# Shaping a minibinder for a mussel protease domain

The target was a ubiquitin-like protease family profile domain-containing protein from the mussel *Mytilus galloprovincialis*. Its binding site combined helices bearing hydrophobic and charged side chains with neighboring loops.

Target sequence, possibly one domain of the protein: MRVRAGEEARQQRGYLEYDTDEDALPMSDAELEEALEGLPVDVRCAEELPADISHRPMTYVVNTDTCDGPGKHWVAFHFPSTGPAEFFDSLGRSPEYYHRRFRNVLIANGPQYRFSTTQVQPGSSDTCGLYCVHFVKMRYRNISMEDIVKDFSP

Starting minibinder, 91 residues: MSKKKKGKMTDEEVEKLVKRLVEIFEERVIEAIKKGKGIGAVIEPFFKFYQILKDNLESNDDPKAQKEGLKMFIKEYDEAIDIVMKRKKKQ

The predicted pose of the binder on its target:
């Protein structure tokens, strides 16, 4: 669990999110859908994250932006067959750092949830979508979120 | 030698680009494994080469070829991950 992460960053942010690499193009929702084809995964903007998860296992790869926006950052919500809901963020921020709805959905769909606190993505790259693809593929290979995060070690 | 083209890539040019990027990616995966680096070391080169392929295919007016090329490269990623995961189990 991280207590004060991210909120101080709001005061220091100017024009940049987490990367300034003009050579990298972020993954689109269509590219994510194709990369995750065949898995029980939906790709959504923040407003489209369902309040009630009706079937498990299920995964949502969610942009932290509104549906009308250009896109900001990709995160993953995983609702396993058994156990608490999971929130994966390659930058290691908590669900409420990005959007109030994120925490609300996790709370509404179980007594507990877990979230990743380790920054596994370099801040200078625009690879969050790919980190989400990797997380989802590994989760459906039955590798725990904790082990997936450890595998990103240097 | 082709220069920067604003027109359509031929099917042969697309195939050659995909093969080239796959070869480089595989070399990077092997090198990362030899150096004892984690999965993250595979992610960075994969994303970079995925973007290079994407950028070159977007200069092509054939959306079907773009989709197929990117799918092939995702398959290479899946196979590389399988290799890394099997090697970890043998450890």
């Amino acid at each position: 669990m991280r207590v004060r992460a991210g909120e101080e960053a709001r005061q220091q942010r100017g024009y940049l999110e987490y990367d300034t690499d003009e050579d990298a193009l972020p993954m689109s929702d269509a590219e994510l859908e194709e990369a995750l084809e065949g898995l029980p995964v939906d790709v959504r903007c923040a407003e489209e994250l369902p309040a009630d998860i009706s079937h498990r296992p299920m995964t949502y790869v969610v942009n932290t932006d509104t549906c009308d926006g250009p896109g900001k950052h990709w995160v993953a919500f995983h609702f396993p067959s058994t156990g608490p809901a999971e929130f994966f963020d390659s930058l290691g921020r908590s669900p409420e750092y990005y959007h109030r709805r994120f925490r609300n959905v996790l709370i509404a769909n179980g007594p507990q949830y877990r979230f990743s606190t380790t920054q596994v993505q370099p801040g200078s790259s625009d690879t969050c979508g790919l980190y989400c693809v990797h997380f989802v593929k590994m989760r459906y290979r039955n590798i725990s979120m904790e082990d997936i995060v450890k595998d990103f070690s240097p | 030698m082709s220069k920067k083209k604003k027109g359509k890539m031929t099917d042969e040019e697309v195939e050659k680009l995909v093969k080239r990027l796959v070869e480089i990616f595989e070399e990077r995966v092997i090198e990362a494994i030899k150096k004892g680096k984690g999965i993250g070391a595979v992610i960075e080169p994969f994303f970079k080469f995925y973007q290079i392929l994407k950028d070159n295919l977007e200069s092509n007016d054939d959306p079907k070829a773009q989709k197929e090329g990117l799918k092939m490269f995702i398959k290479e990623y899946d196979e590389a991950i399988d290799i890394v995961m099997k090697r970890k189990k043998k450890q």

The binder met this site through its second and third helices. Each mutant was made from, and compared with, the best design so far, called the parent sequence. All structures and outcomes here were computed, not measured.

## Along the two contact helices

The first mutant had isoleucine in place of Phe46, which rested on target Leu130. In simulations, it bound about as favorably as the parent sequence, which was kept. The binder shifted and Ile46 made no lasting contact, suggesting that the ring was dispensable.

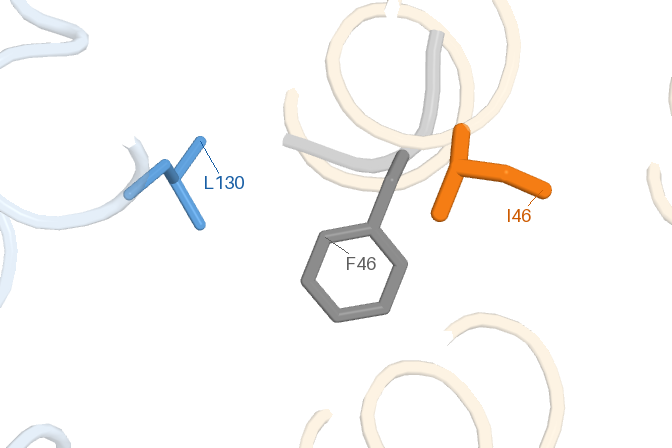
Isoleucine in place of Phe46 near target Leu130, with the old side chain gray, the new one orange and target residues blue. Throughout, dashed lines are the polar contacts of just the one model drawn; the text goes by what most predictions agree on, which may be fewer bonds.

Next came tyrosine in place of Ile81, a third-helix residue touching target His134 and Met138. The replacement was expected to lower affinity. Tyrosine reached the same partners, so the contacts did not explain the loss.

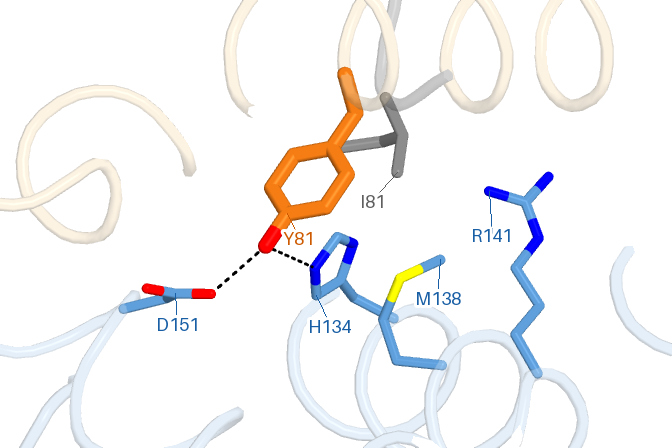
Tyrosine in place of Ile81, with target His134, Met138, Arg141 and Asp151.

Tyrosine in place of Phe46, beside target Leu130, was paired with arginine in place of Tyr77, which hydrogen-bonded to target His134. This binder was predicted to underperform the parent sequence. In a shifted pose, Tyr46 kept its contact, but Arg77 lost the histidine and approached target Lys137, where like charges may have repelled.

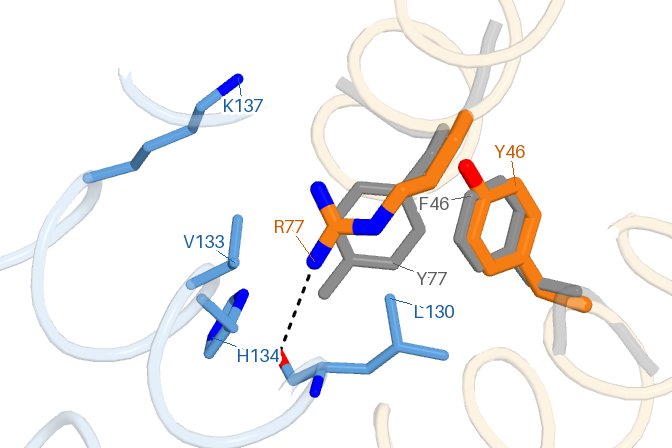
Arginine at 77 and tyrosine at 46 near target Leu130, His134 and Lys137, with the old binder overlaid on the new pose.

Another mutant put histidine in place of Gly38, leucine in place of Glu44 and tyrosine in place of Lys88. The glycine had skimmed the target's C-terminal tail, the glutamate had hydrogen-bonded to target Ser125, and the lysine had formed a salt bridge with target Asp151. Modelled binding was far less favorable. The binder moved, Leu44 met target Tyr131, and both polar links disappeared, as did a backbone bond from binder Ile39. These losses plausibly added up.

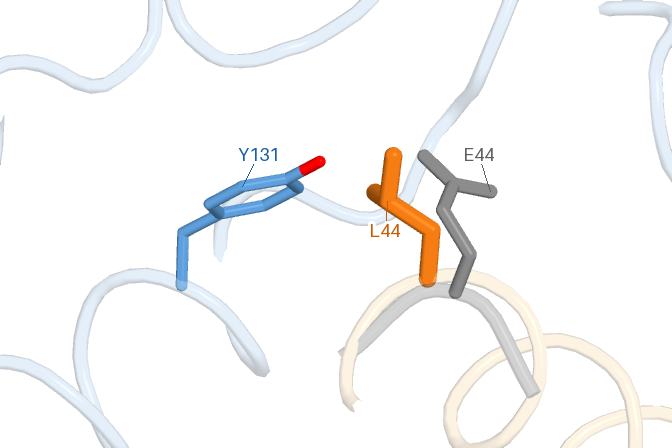
Leucine in place of Glu44 beside target Tyr131, with the old binder overlaid on the new pose.

Tryptophan in place of Ile74 came with leucine in place of Ile81. Ile74 had touched only target Ala35, while Ile81 lay against target His134 and Met138. The pair was expected to raise affinity greatly, and this mutant became the parent sequence. Trp74 spanned target Ala35, Leu130, Val133 and Lys137, and Leu81 settled against target Lys137, Met138 and Arg141. The broad indole ring probably covered surface that isoleucine could not reach, although neither replacement was tested alone.

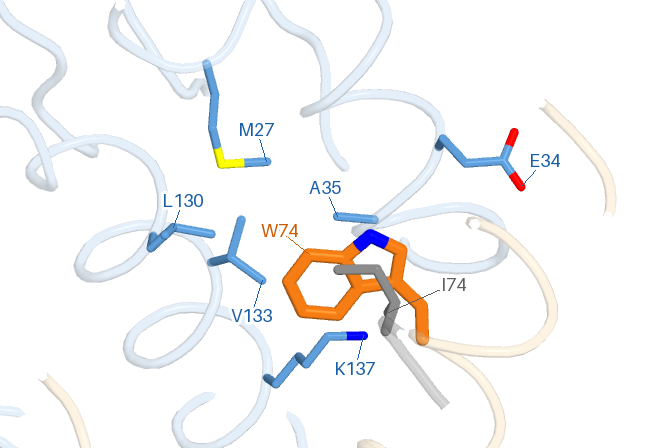
Tryptophan in place of Ile74 among target Ala35, Leu130, Val133 and Lys137.

Arginine was then tried in place of Lys54, which formed a salt bridge with target Glu31. The binder was predicted to outperform the parent sequence, and the replacement was carried forward. Arg54 kept the bridge and added a hydrogen bond to the backbone of target Pro26. Its wider guanidinium group likely helped by serving both partners at once.

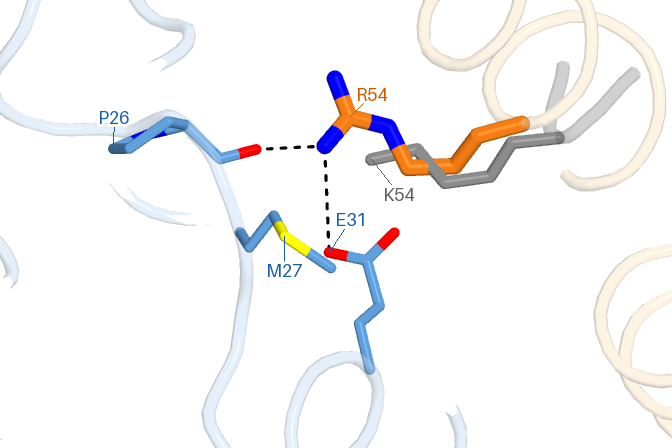
Arginine in place of Lys54, with target Pro26, Met27 and Glu31.

Arginine in place of Lys6 changed a loop residue with no regular partner on the target. In simulations, this mutant bound about as favorably as the parent sequence and was not kept. The arginine found no partner either.

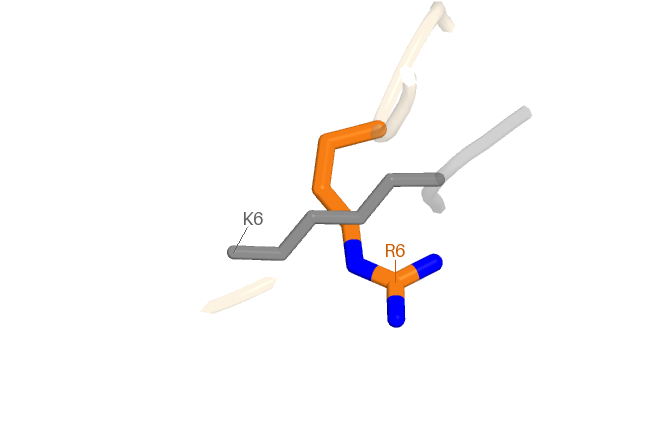
Arginine in place of Lys6, with no target residue close enough to draw.

Alanine in place of Leu81 shortened the side chain lying against target Lys137, Met138 and Arg141. Affinity was expected to fall. Ala81 reached only the arginine. Together with the tyrosine result, this suggested a space suited to a medium-sized aliphatic residue.

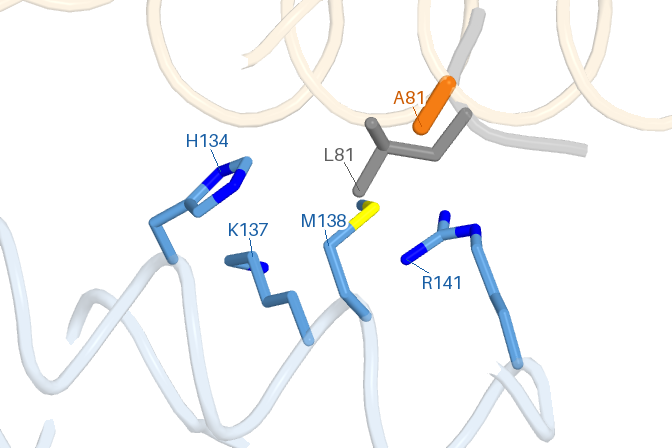
Alanine in place of Leu81, with target His134, Lys137, Met138 and Arg141.

## The target's loops and C-terminal tail

One mutant combined proline in place of Ile39, histidine in place of Glu44 and phenylalanine in place of Gln51. Ile39 had made backbone hydrogen bonds with target Asp151 and Ser153. Glu44 had bonded to target Ser125, Thr127 and Tyr131, and Gln51 to the backbone of target Asp126. The mutant was predicted to underperform the parent sequence. The binder shifted, with Pro39 against target His134 and Met138 and Phe51 against target Thr127 and Leu130. Of those hydrogen bonds, only the one to Tyr131 remained, and the new packing apparently did not compensate.

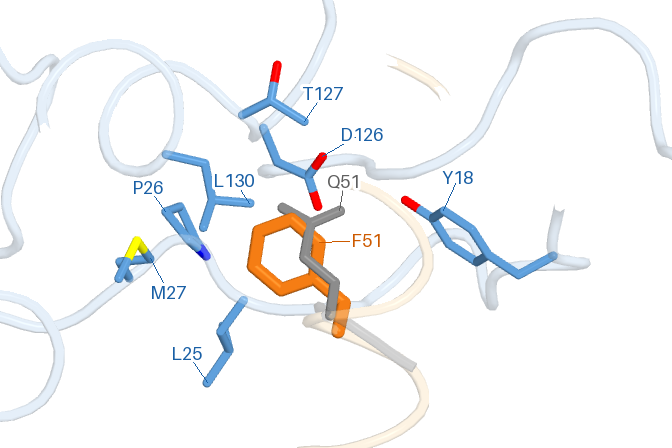
Phenylalanine in place of Gln51 near target Asp126, Thr127 and Leu130, with the old binder overlaid on the new pose.

Prolines in place of both Gly38 and Ile39 altered the entry to the second helix, alongside the target's tail. Simulated binding was far less favorable. Both prolines touched target Asp151, but position 39 lost its backbone bonds. Proline lacks an amide hydrogen and restricts backbone shape, either of which could have disrupted the pairing.

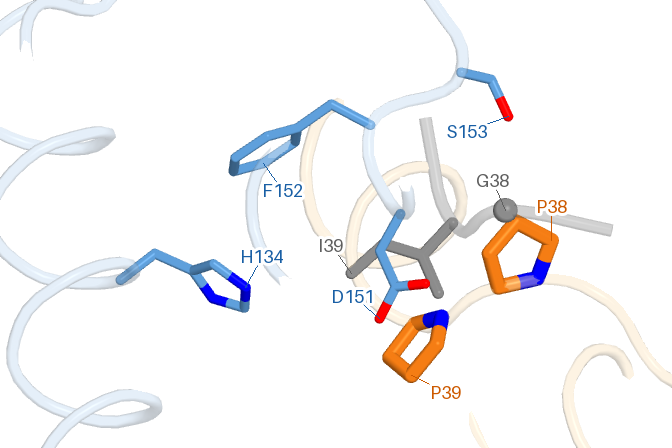
Prolines in place of Gly38 and Ile39, with target His134, Asp151, Phe152 and Ser153.

Lysine was tried in place of Gln51, which touched target Leu130 and bonded to the backbone of target Asp126. This was expected to lower affinity. Lys51 gained a salt bridge with that aspartate but gave up both original contacts, suggesting that glutamine's fit mattered more than complementary charge.

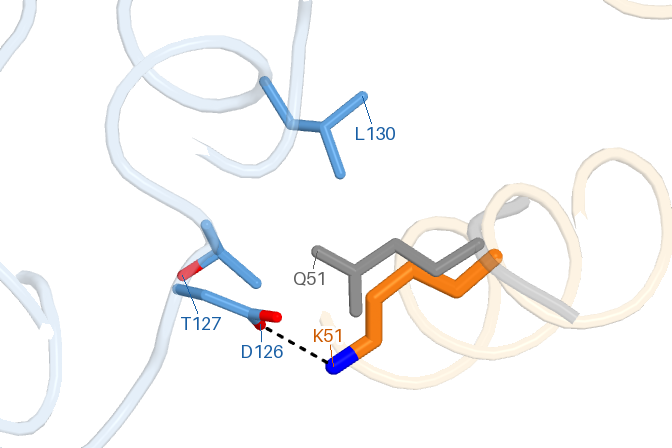
Lysine in place of Gln51, with target Asp126, Thr127 and Leu130.

Tyrosine in place of Gly38 and asparagine in place of Ile39, both by the target's tail, came with glutamate in place of Asp78, which paired with target Lys137 and Arg141. The binder was predicted to fall far short of the parent sequence. Glu78 preserved both salt bridges, but the pose changed and Tyr38 and Asn39 only grazed the target. A loosened hold on the tail was the likelier cause.

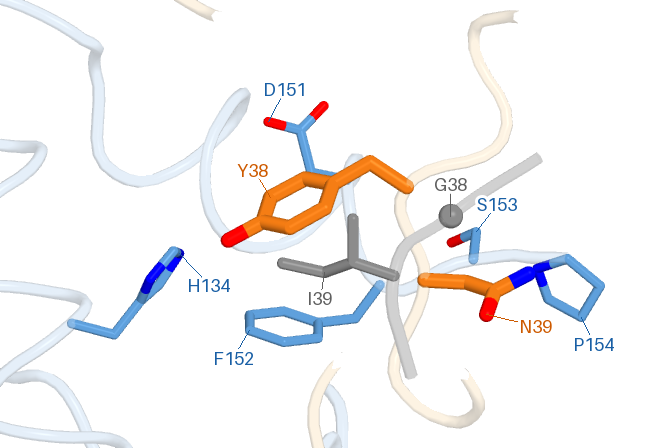
Tyrosine at 38 and asparagine at 39 near target Asp151, Phe152 and Ser153, with the old binder overlaid on the new pose.

## The third helix and its surroundings

Asparagine in place of Asp82 removed the charge from a salt bridge partner of target Arg141. In simulations, the mutant bound about as favorably as the parent sequence, which stayed unchanged. Asn82 hydrogen-bonded to the same arginine, so a neutral polar contact seemed sufficient.

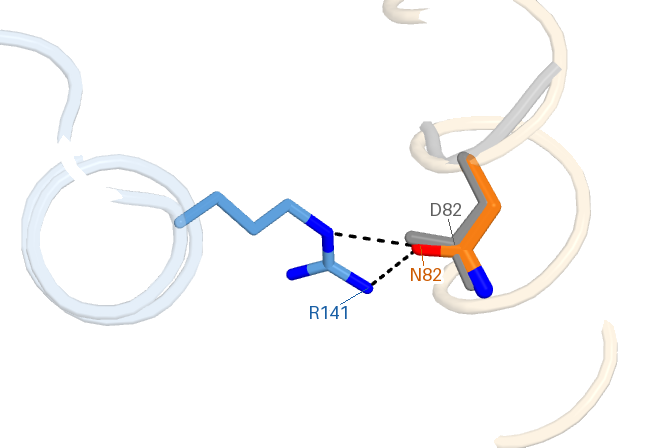
Asparagine in place of Asp82 beside target Arg141, with the old binder overlaid on the new pose.

The next mutant had arginine in place of Lys6, proline in place of Gly38 and valine in place of Met85. Lys6 lay off the interface, Gly38 brushed the tail, and Met85 touched target Met138 and Ile143. The combination was expected to raise affinity, and all three replacements entered the parent sequence. Pro38 met target Pro154, Val85 added target Arg141 to its predecessor's partners, and Arg6 stayed unengaged. The added packing may have helped, though no single replacement could be credited. Proline at 38 was evidently tolerable here, with Ile39 intact.

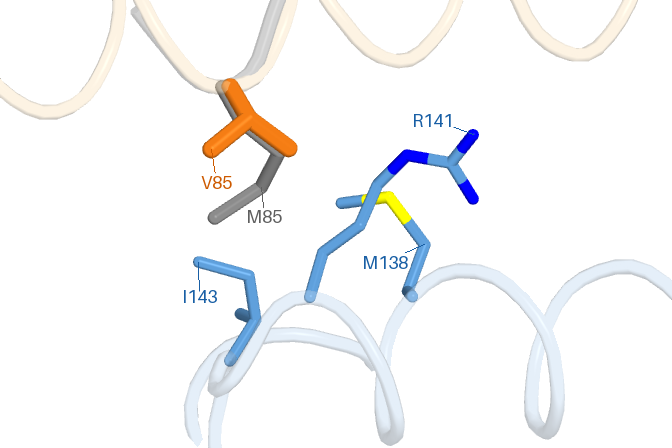
Valine in place of Met85 near target Met138, Arg141 and Ile143, with the old binder overlaid on the new pose.

Histidine was assessed in place of Arg87, which had no persistent contact with the target. The binder was predicted to underperform the parent sequence. His87 had none either, and although contacts changed elsewhere, they offered no clear explanation.

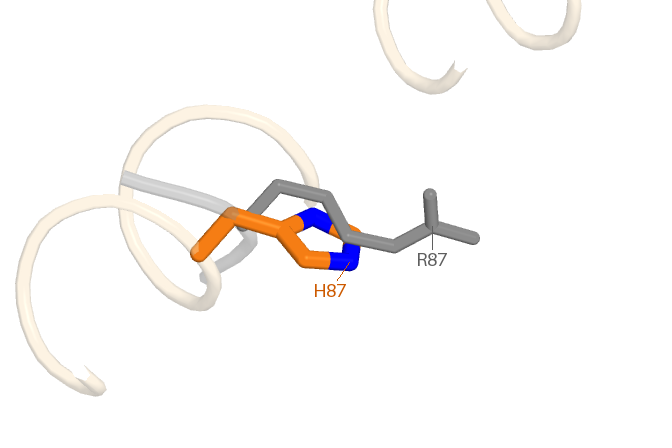
Histidine in place of Arg87, with no target residue close enough to draw.

Lysine in place of Ile30 and alanine in place of Glu76, both outside the contact surface, accompanied histidine in place of Glu44, which bonded to target Ser125, Thr127 and Tyr131. Modelled binding was less favorable. His44 again kept only the tyrosine bond of the three. That loss may have mattered, though indirect effects of the other replacements remained possible.

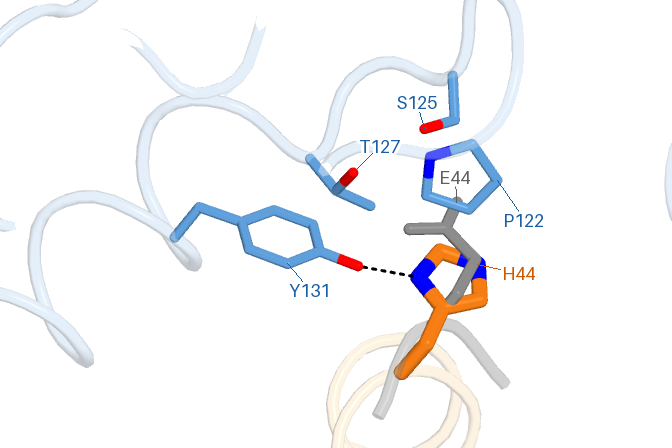
Histidine in place of Glu44, with target Pro122, Ser125, Thr127 and Tyr131.

Methionine in place of Leu70 lengthened a side chain that just reached target Glu34. It was expected to lower affinity. Met70 made fuller contact with the glutamate, but binder Ile33, Pro38 and Ile39 each lost an interaction with the target's tail, perhaps outweighing the local gain.

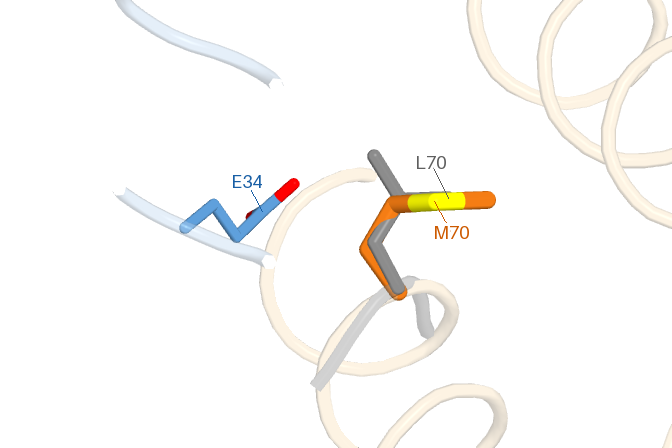
Methionine in place of Leu70 beside target Glu34.

Aspartate in place of Glu44, tyrosine in place of Trp74 and alanine in place of Tyr77 shrank three side chains. They had supplied, respectively, the hydrogen bonds around target Ser125, the packing between target Ala35 and Lys137, and a hydrogen bond to target His134. The binder was predicted to do far worse than the parent sequence. It could not be placed reliably on the target, so no new contacts could be read and no one replacement blamed.

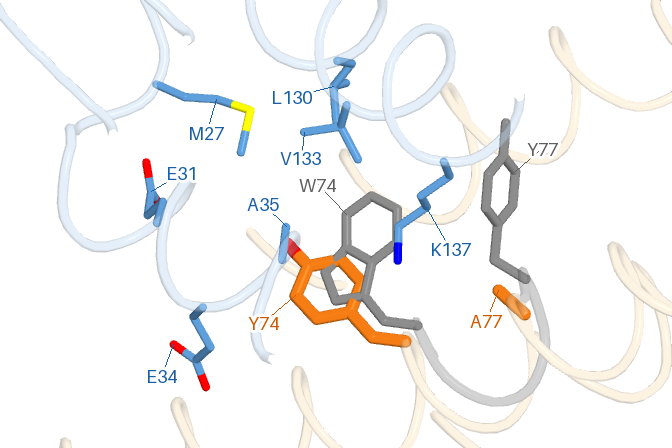
Tyrosine in place of Trp74 and alanine in place of Tyr77, with target residues including Ala35, Leu130, His134 and Lys137.

## The whole interface

The best design carried Arg6, Pro38, Arg54, Trp74, Leu81 and Val85. It was predicted to bind far more favorably than the starting design, with a confidently modelled interface.

Final sequence: MSKKKRGKMTDEEVEKLVKRLVEIFEERVIEAIKKGKPIGAVIEPFFKFYQILRDNLESNDDPKAQKEGLKMFWKEYDEALDIVVKRKKKQ

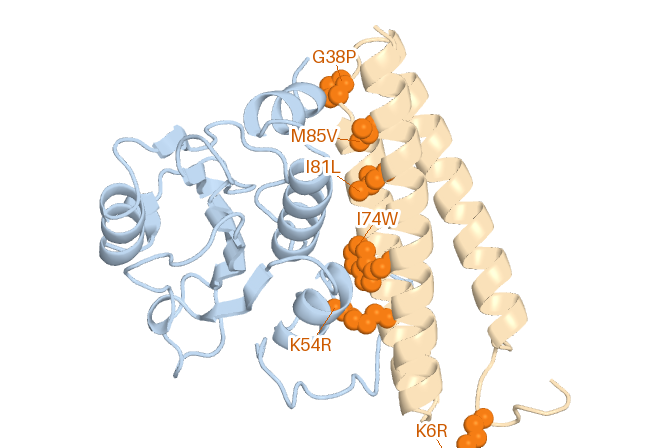
The final complex, with the target pale blue, the binder pale orange and side chains that differ from the start as orange spheres.

On the binder's third helix, the predictions favored a large aromatic at 74, spanning target Ala35, Leu130, Val133 and Lys137, together with moderately sized aliphatic residues at 81 and 85 near target Met138. Binder Tyr77 bonded to target His134, Asp78 faced target Lys137 and Arg141, and position 82 accepted either aspartate or asparagine.

On the second helix, they favored side chains with several partners: glutamate at 44 for the hydroxyls of target Ser125, Thr127 and Tyr131, glutamine at 51 for target Asp126 and Leu130, and arginine at 54 for target Glu31 and nearby backbone. Binder Ile43, Phe47 and Tyr50 provided packing but were never varied, while Ile39 held the target's tail through both backbone and side chain.

The predictions argued against tyrosine or alanine at binder position 81, lysine at 51, methionine at 70 and histidine at 87. They also disfavored every mutant that replaced Ile39, Glu44 or Tyr77, although those replacements always came with others.